# Substitutions in a nanobody against a plasminogen kringle domain

The target was a kringle domain of plasminogen from Notamacropus eugenii.

Target sequence: ECYEGKGENYRGTTSTTISGKKCQAWSSMTPHQHKKTPDNFPNADLIRNYCRNPDGDKSPWCYTMDPTVRWEFCNLEKC

Starting nanobody, numbered sequentially along the chain: QVQLVESGGALVQPGGSLRLSCAASGRTSSIQAMRWYRQAPGKEREWVAYILIGSGVKLYEDSVKGRFTISRDDARNTVYLQMNSLKPEDTAVYYCAAKVLVDGDFESYWGQGTQVTVSS

This is the structural model for those sequences.
Amino acid sequence: ECYEGKGENYRGTTSTTISGKKCQAWSSMTPHQHKKTPDNFPNADLIRNYCRNPDGDKSPWCYTMDPTVRWEFCNLEKC
Amino acid sequence: QVQLVESGGALVQPGGSLRLSCAASGRTSSIQAMRWYRQAPGKEREWVAYILIGSGVKLYEDSVKGRFTISRDDARNTVYLQMNSLKPEDTAVYYCAAKVLVDGDFESYWGQGTQVTVSS
Repeated sequence: ECYEGKGENYRGTTSTTISGKKCQAWSSMTPHQHKKTPDNFPNADLIRNYCRNPDGDKSPWCYTMDPTVRWEFCNLEKC
Repeated sequence: QVQLVESGGALVQPGGSLRLSCAASGRTSSIQAMRWYRQAPGKEREWVAYILIGSGVKLYEDSVKGRFTISRDDARNTVYLQMNSLKPEDTAVYYCAAKVLVDGDFESYWGQGTQVTVSS
């Protein structure tokens, strides 16, 4: 799996971060409360805990299941 | 509510080195990442290096890997970009940026930029 550009259209199923942490689901507020939810970003495909780029950062990312680390970029390479 | 001030931009010869600094002030405890971007004349602003505050992970754009190093002095809320083996294509205005958590969302704060010119 890889992403093109900044991965704004990445629709794959990678759910791990660059440090190996599991992604938090976008619809979940635990462990991290946030506002990047499927309802608020309906065109960003914020499904389950898959890595996505809803806000135009440099690459796909997610909130992490580690309560001490809010978010990280994902373990994905650019194509 | 974060202020960023870059410094250290200069004219250097190819093969030279330069260290940029970015001092952060204000609500620095909300900073999630510090990053360097650059914009060459006629080009879009592109990312150069990131440091993620929570995990400490450092990331580099491919064209600068092995030449540039991002680092942080936690005591001074300052981030550095050590640039070695500089090339003419590194000529750009370099911007410091912070990804900041505000009311459960992310906002970006930018400095004014510092000019780096690499020419013989």

All structures and outcomes here were computed predictions, not laboratory measurements.

## Round 1: Val57Thr and Asp105Gln

Val57Thr with Asp105Gln was likely a large setback. In the starting binder, Val57 in CDR2 lay against the target's Ile18, and Asp105 in CDR3 formed a salt bridge with the target's Lys36. The variant could not be placed reliably on the target. Losing either the nonpolar surface or the charge could have been responsible.

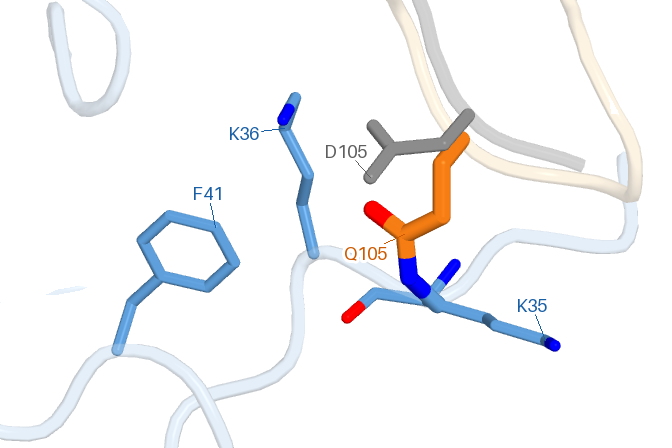
Asp105Gln, with the old side chain gray, the new one orange, and target Lys35, Lys36 and Phe41 blue. The close-ups each come from a single predicted structure, whose polar contacts are dashed; the text follows the consensus of the predictions, so the two can differ.

## Round 2: Lys99Leu

Lys99Leu seemed to diminish predicted affinity sharply. Lys99 in CDR3 had formed salt bridges with target Asp55 and Asp57 while resting against target Trp71. Leucine offered hydrocarbon but no charge for those acids, which probably explained why no dependable binding pose emerged.

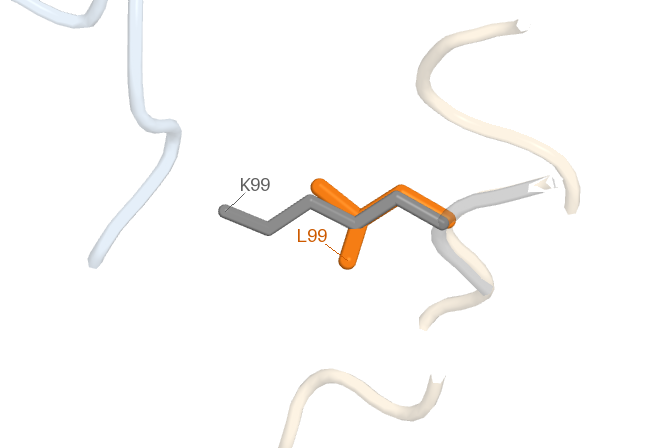
Lys99Leu, with the old binder laid onto the new pose.

## Round 3: Tyr50Trp and Gly104Tyr

The Tyr50Trp, Gly104Tyr variant was predicted to bind far less avidly than the running best. Tyr50 in CDR2 had hydrogen-bonded to target Asp57 and touched target Lys58 and Phe73, while Gly104 in CDR3 bonded backbone to backbone with target Lys35. Both substitutions added bulk, but the resulting pose was too uncertain to interpret.

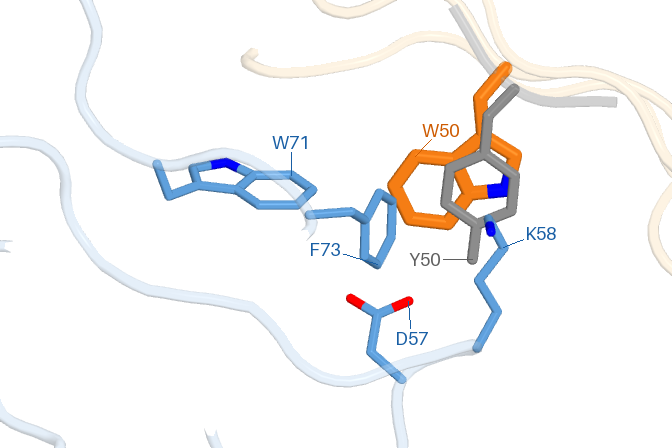
Tyr50Trp beside target Asp57, Lys58, Trp71 and Phe73.

## Round 4: Gln32Glu and Val57Ile

For the Gln32Glu, Val57Ile variant, predicted affinity rose, and it became the running best. Gln32 in CDR1 had leaned on target Trp71, whereas Glu32 only grazed target Arg70 and Trp71. Ile57 kept valine's contact with target Ile18. Its extra carbon may have suited that nonpolar spot, although neither substitution was tested alone.

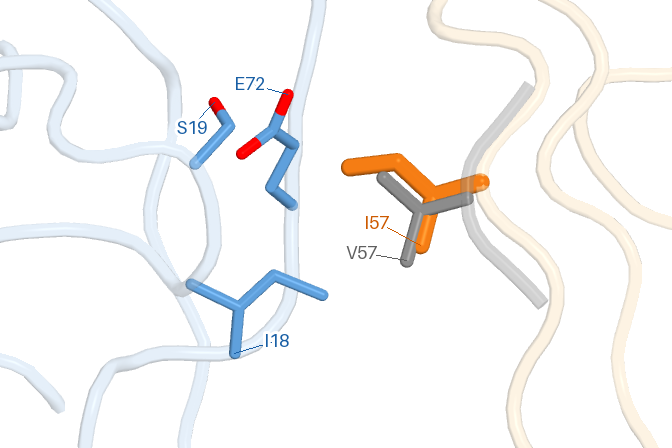
Val57Ile beside target Ile18, Ser19 and Glu72.

## Round 5: Gly104Leu

The Gly104Leu variant was expected to bind more tightly than the running best, and was carried forward. Leucine preserved the backbone hydrogen bond with target Lys35, added packing against target Gln33 and Lys35, and made a backbone hydrogen bond to target Arg70. Covering surface that glycine could not reach plausibly outweighed the lost contact between binder Phe106 and target Lys36.

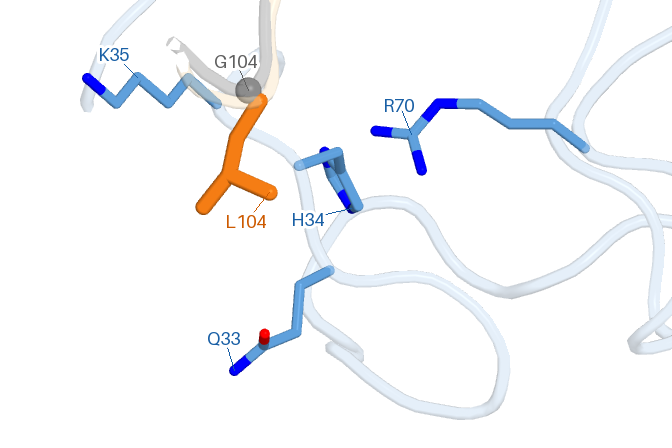
Gly104Leu beside target Gln33, His34, Lys35 and Arg70.

## Round 6: Leu52Met

The binder was modified through Leu52Met, and its predicted affinity held steady. Leu52 in CDR2 touched target Trp71, Glu72 and Phe73, while methionine reached only the first two. New contacts elsewhere, including binder Ala33 and Tyr50 against target Trp71, may have compensated. Leucine was retained.

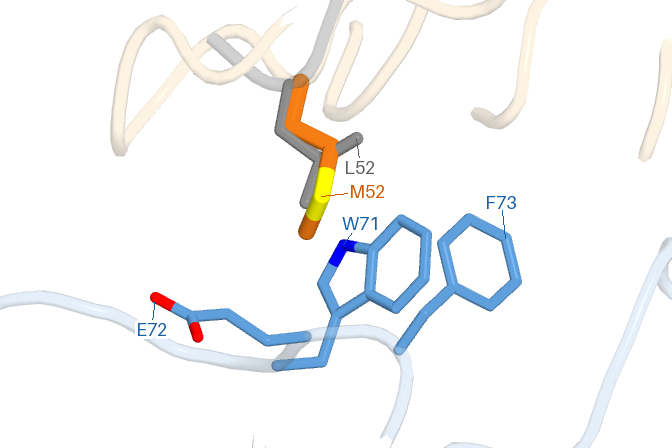
Leu52Met beside target Trp71, Glu72 and Phe73.

## Round 7: Leu104Tyr

Leu104Tyr was likely a wash. Tyrosine kept the contact with target Gln33 and the backbone bond with target Lys35, but gave up the packing on that lysine and the bond to target Arg70. The position apparently tolerated either large side chain, and leucine stayed.

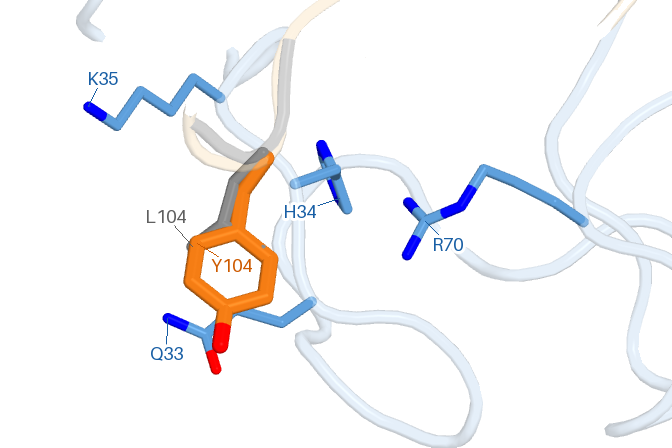
Leu104Tyr beside target Gln33, His34, Lys35 and Arg70.

## Round 8: Glu32Phe and Ile57Asn

Glu32Phe with Ile57Asn seemed to diminish modelled affinity greatly. Phe32 lay against target Arg70, as glutamate had, while Asn57 traded packing on target Ile18 for a hydrogen bond to target Glu72. Binder Tyr50, Leu52 and Phe106 also lost some packing. A polar bond may have been a poor exchange for nonpolar contact, though phenylalanine could have shared the blame.

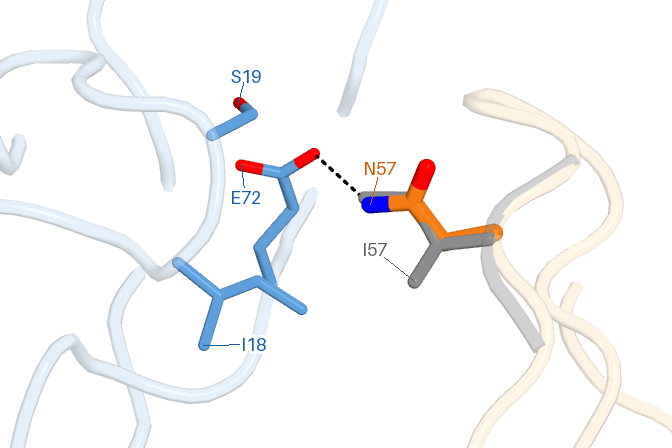
Ile57Asn beside target Ile18, Ser19 and Glu72.

## Round 9: Tyr50Val and Ile57Val

The Tyr50Val, Ile57Val variant was predicted to bind less avidly than the running best. Lacking tyrosine's reach and hydroxyl, Val50 kept target Phe73 but lost target Asp57 and Lys58. Binder Val57 only brushed target Ile18 and Glu72. New contacts from binder Glu32 and Ala33 to target Trp71 apparently did not make up for the shorter side chains.

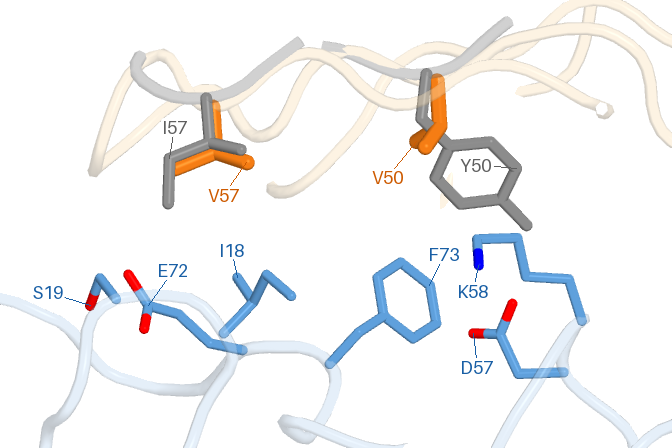
Tyr50Val and Ile57Val beside target Ile18, Asp57, Lys58, Glu72 and Phe73.

## Round 10: Glu32Tyr and Asp105Ile

For the Glu32Tyr, Asp105Ile variant, computed affinity fell steeply. Glu32 had touched target Arg70, and Asp105 had lain along target Lys35 and Lys36, pairing with the latter's charge. As in round 1, a variant lacking this aspartate had no trustworthy pose. That suggested the salt bridge mattered, although a second substitution accompanied its loss both times.

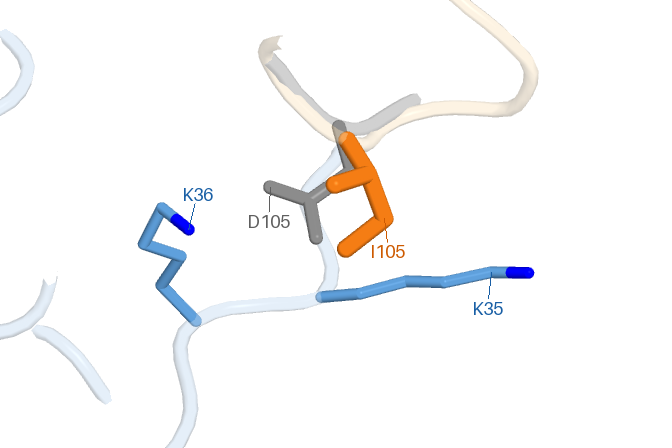
Asp105Ile beside target Lys35 and Lys36.

## Round 11: Ser55Lys

The Ser55Lys variant was expected to bind far more weakly than the running best. Ser55 in CDR2 had only skimmed target Val69 and Glu72, and lysine found no stable partner. Nearby, binder Leu52 lost target Glu72 and Phe73, and binder Tyr50 lost its packing on target Asp57. The long, charged side chain may have unsettled the loop.

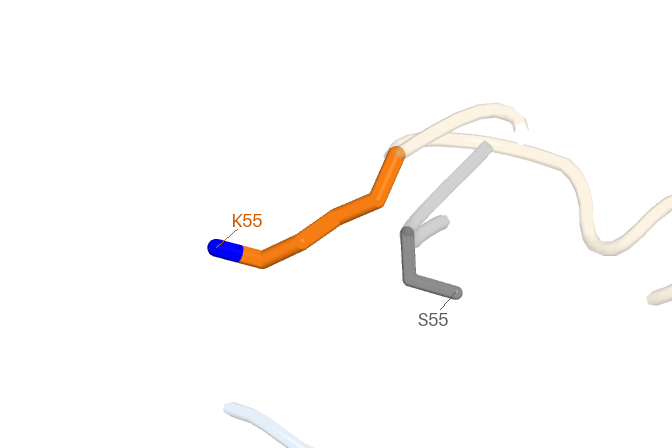
Ser55Lys, with the old binder laid onto the new pose.

## Round 12: Gly54Ala and Lys58Ile

The binder was modified through Gly54Ala and Lys58Ile, and its predicted affinity rose, making this the running best. Neither CDR2 position had made steady contact with the target. Afterwards, Ala54 lightly touched target Thr68 and Val69, and binder Ile58 still had no lasting partner. The contacts did not explain the gain.

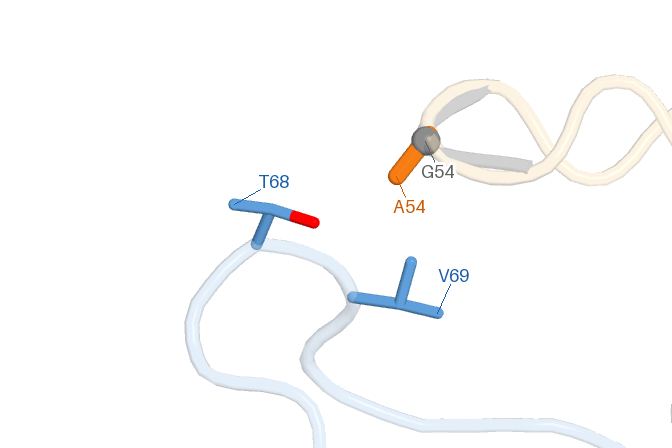
Gly54Ala beside target Thr68 and Val69.

## Round 13: Leu59Phe and Leu101Gln

Leu59Phe with Leu101Gln was likely a setback. Phe59 in CDR2 kept target Ile18 and Phe73 and added target Lys58, while Gln101 in CDR3 stayed against target Arg70 and gained a hydrogen bond to it. However, binder Ile57, Asp105 and Phe106 lost packing on target Ile18, Lys36 and Arg70, respectively. The local gains may have come at their neighbours' expense.

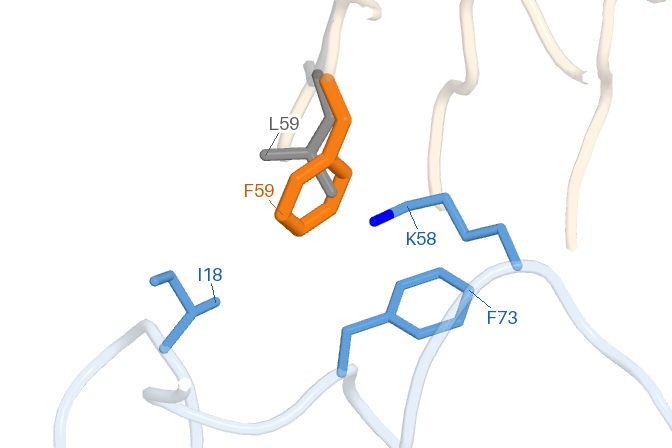
Leu59Phe beside target Ile18, Lys58 and Phe73.

## Round 14: Asp105Trp and Phe106Ile

Asp105Trp with Phe106Ile seemed to diminish predicted affinity. Trp105 touched target Lys35 and Phe41 but could not keep the salt bridge to target Lys36. Ile106 in CDR3 retained phenylalanine's contacts with target Trp61, Tyr63 and Trp71, but lost target Arg70. The salt bridge from binder Arg35 to target Asp57 also disappeared, leaving several possible causes.

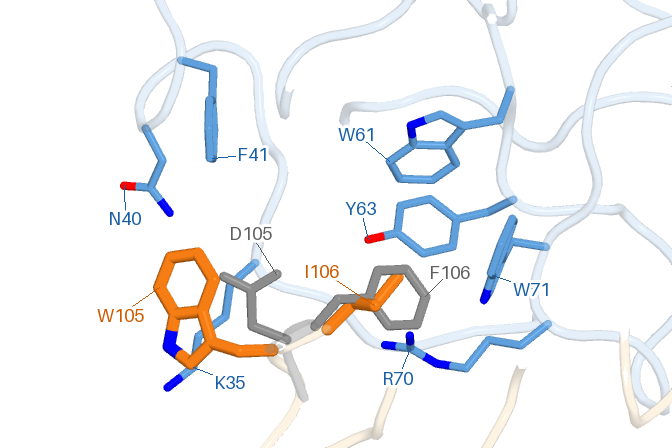
Asp105Trp and Phe106Ile beside target Lys35, Phe41, Trp61, Tyr63, Arg70 and Trp71.

## Round 15: Lys99Asn and Leu104Tyr

The Lys99Asn, Leu104Tyr variant was predicted to bind much less avidly than the running best. Short, neutral Asn99 lost the salt bridges to target Asp55 and Asp57, and binder Arg35 lost its bridge too. Tyr104 still touched target Gln33. Because Leu104Tyr alone had made little difference in an earlier design, losing the lysine was the likelier cause.

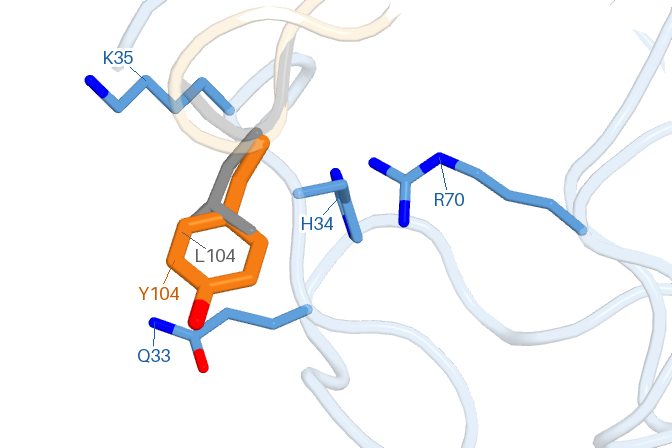
Leu104Tyr beside target Gln33, His34, Lys35 and Arg70.

## Round 16: Lys99Asp

For the Lys99Asp variant, modelled affinity fell far below that of the running best. Asp99 lost lysine's salt bridges and scarcely reached target Trp71, while binder Tyr50 lost its hydrogen bond to target Asp57. Placing an acid near the target's aspartates probably turned attraction into repulsion.

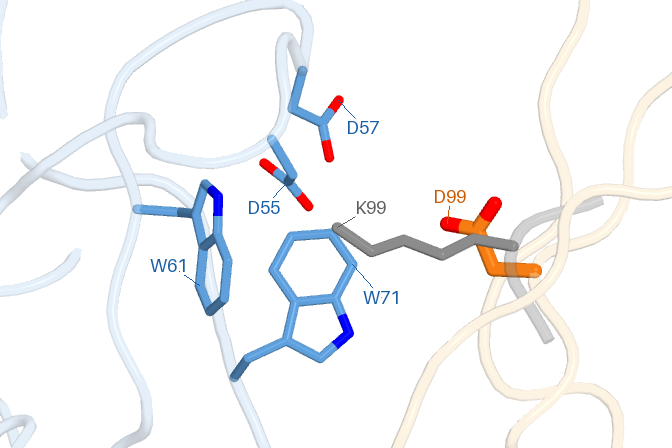
Lys99Asp beside target Asp55, Asp57, Trp61 and Trp71.

## Round 17: Ile57Thr and Leu104Gly

The Ile57Thr, Leu104Gly variant was expected to bind much more weakly than the running best. Thr57 made only glancing contact with target Ile18 and Glu72, where isoleucine had packed. Gly104 made backbone bonds to target Lys35 and Arg70 but lost leucine's packing on target Gln33 and Lys35. This fitted the inference from round 5 that the side chain helped, though threonine's share was unknown.

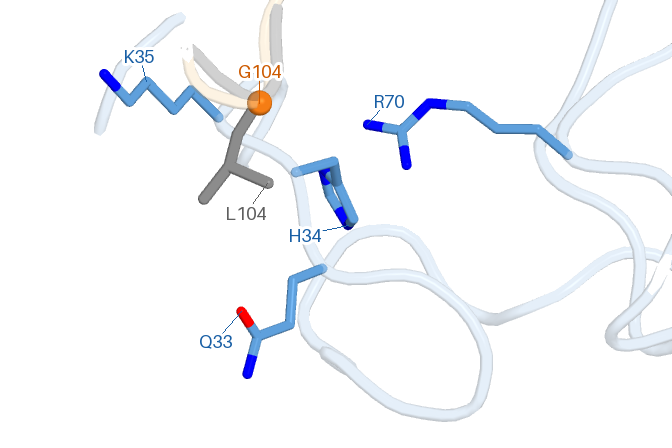
Leu104Gly beside target Gln33, His34, Lys35 and Arg70.

## Round 18: Leu52Ala and Lys99Leu

The binder was modified through Leu52Ala and Lys99Leu, and its predicted affinity dropped sharply. Ala52 lost leucine's hold on target Trp71, Glu72 and Phe73. Leu99 still lay against target Trp71 but formed no salt bridges. Since Lys99Leu alone had already been very damaging, the cost of the alanine could not be judged.

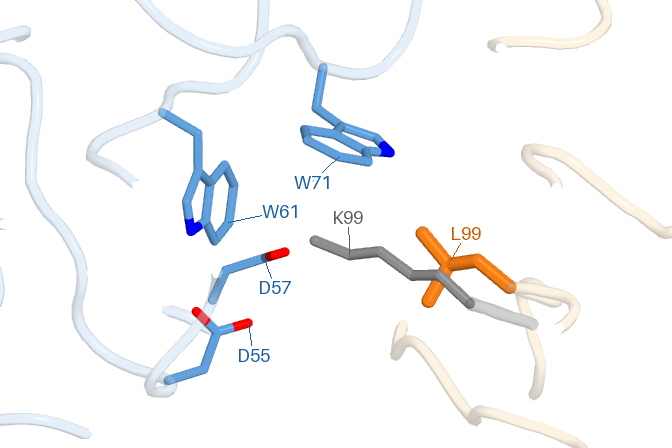
Lys99Leu beside target Asp55, Asp57, Trp61 and Trp71.

## The overall best design

The best design came from round 12 and carried Gln32Glu, Gly54Ala, Val57Ile, Lys58Ile and Gly104Leu. It was predicted to bind far better than the starting nanobody, with a confidently modelled interface.

Final sequence: QVQLVESGGALVQPGGSLRLSCAASGRTSSIEAMRWYRQAPGKEREWVAYILIASGIILYEDSVKGRFTISRDDARNTVYLQMNSLKPEDTAVYYCAAKVLVDLDFESYWGQGTQVTVSS

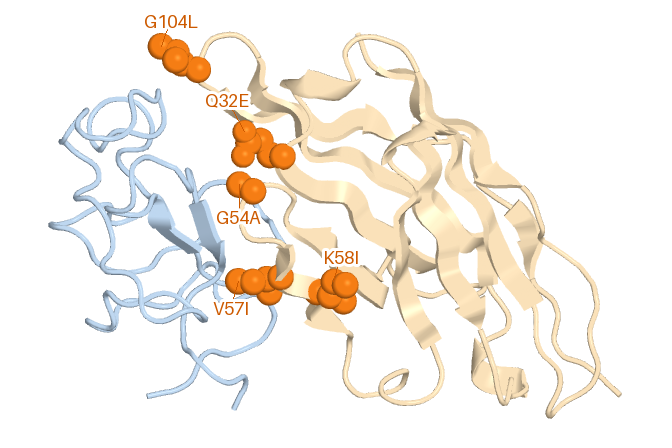
The final complex, with the target pale blue, the binder pale orange, and side chains that differ from the start as orange spheres.

## What this target wants from a binder

Most clearly, the predictions favored lysine at binder position 99, pairing with target Asp55 and Asp57 while lying against target Trp71. Binder Arg35 and Tyr50 also engaged that acidic site. The opposite charge suited the target's Lys35 and Lys36, which paired with binder Asp103 and Asp105.

Around these charges, the predictions favored nonpolar packing. Binder Phe106 met target Trp61, Tyr63 and Trp71, leucine or methionine at binder position 52 covered the strand around target Glu72, and binder Ile57 and Leu59 met target Ile18. At binder position 104, leucine did better than glycine, and tyrosine did about as well as leucine.

The predictions argued against replacing binder Lys99 or putting lysine at binder position 55. Less certainly, because the evidence came from paired substitutions, they also disfavored polar residues at binder position 57 and replacements for binder Tyr50 or Asp105.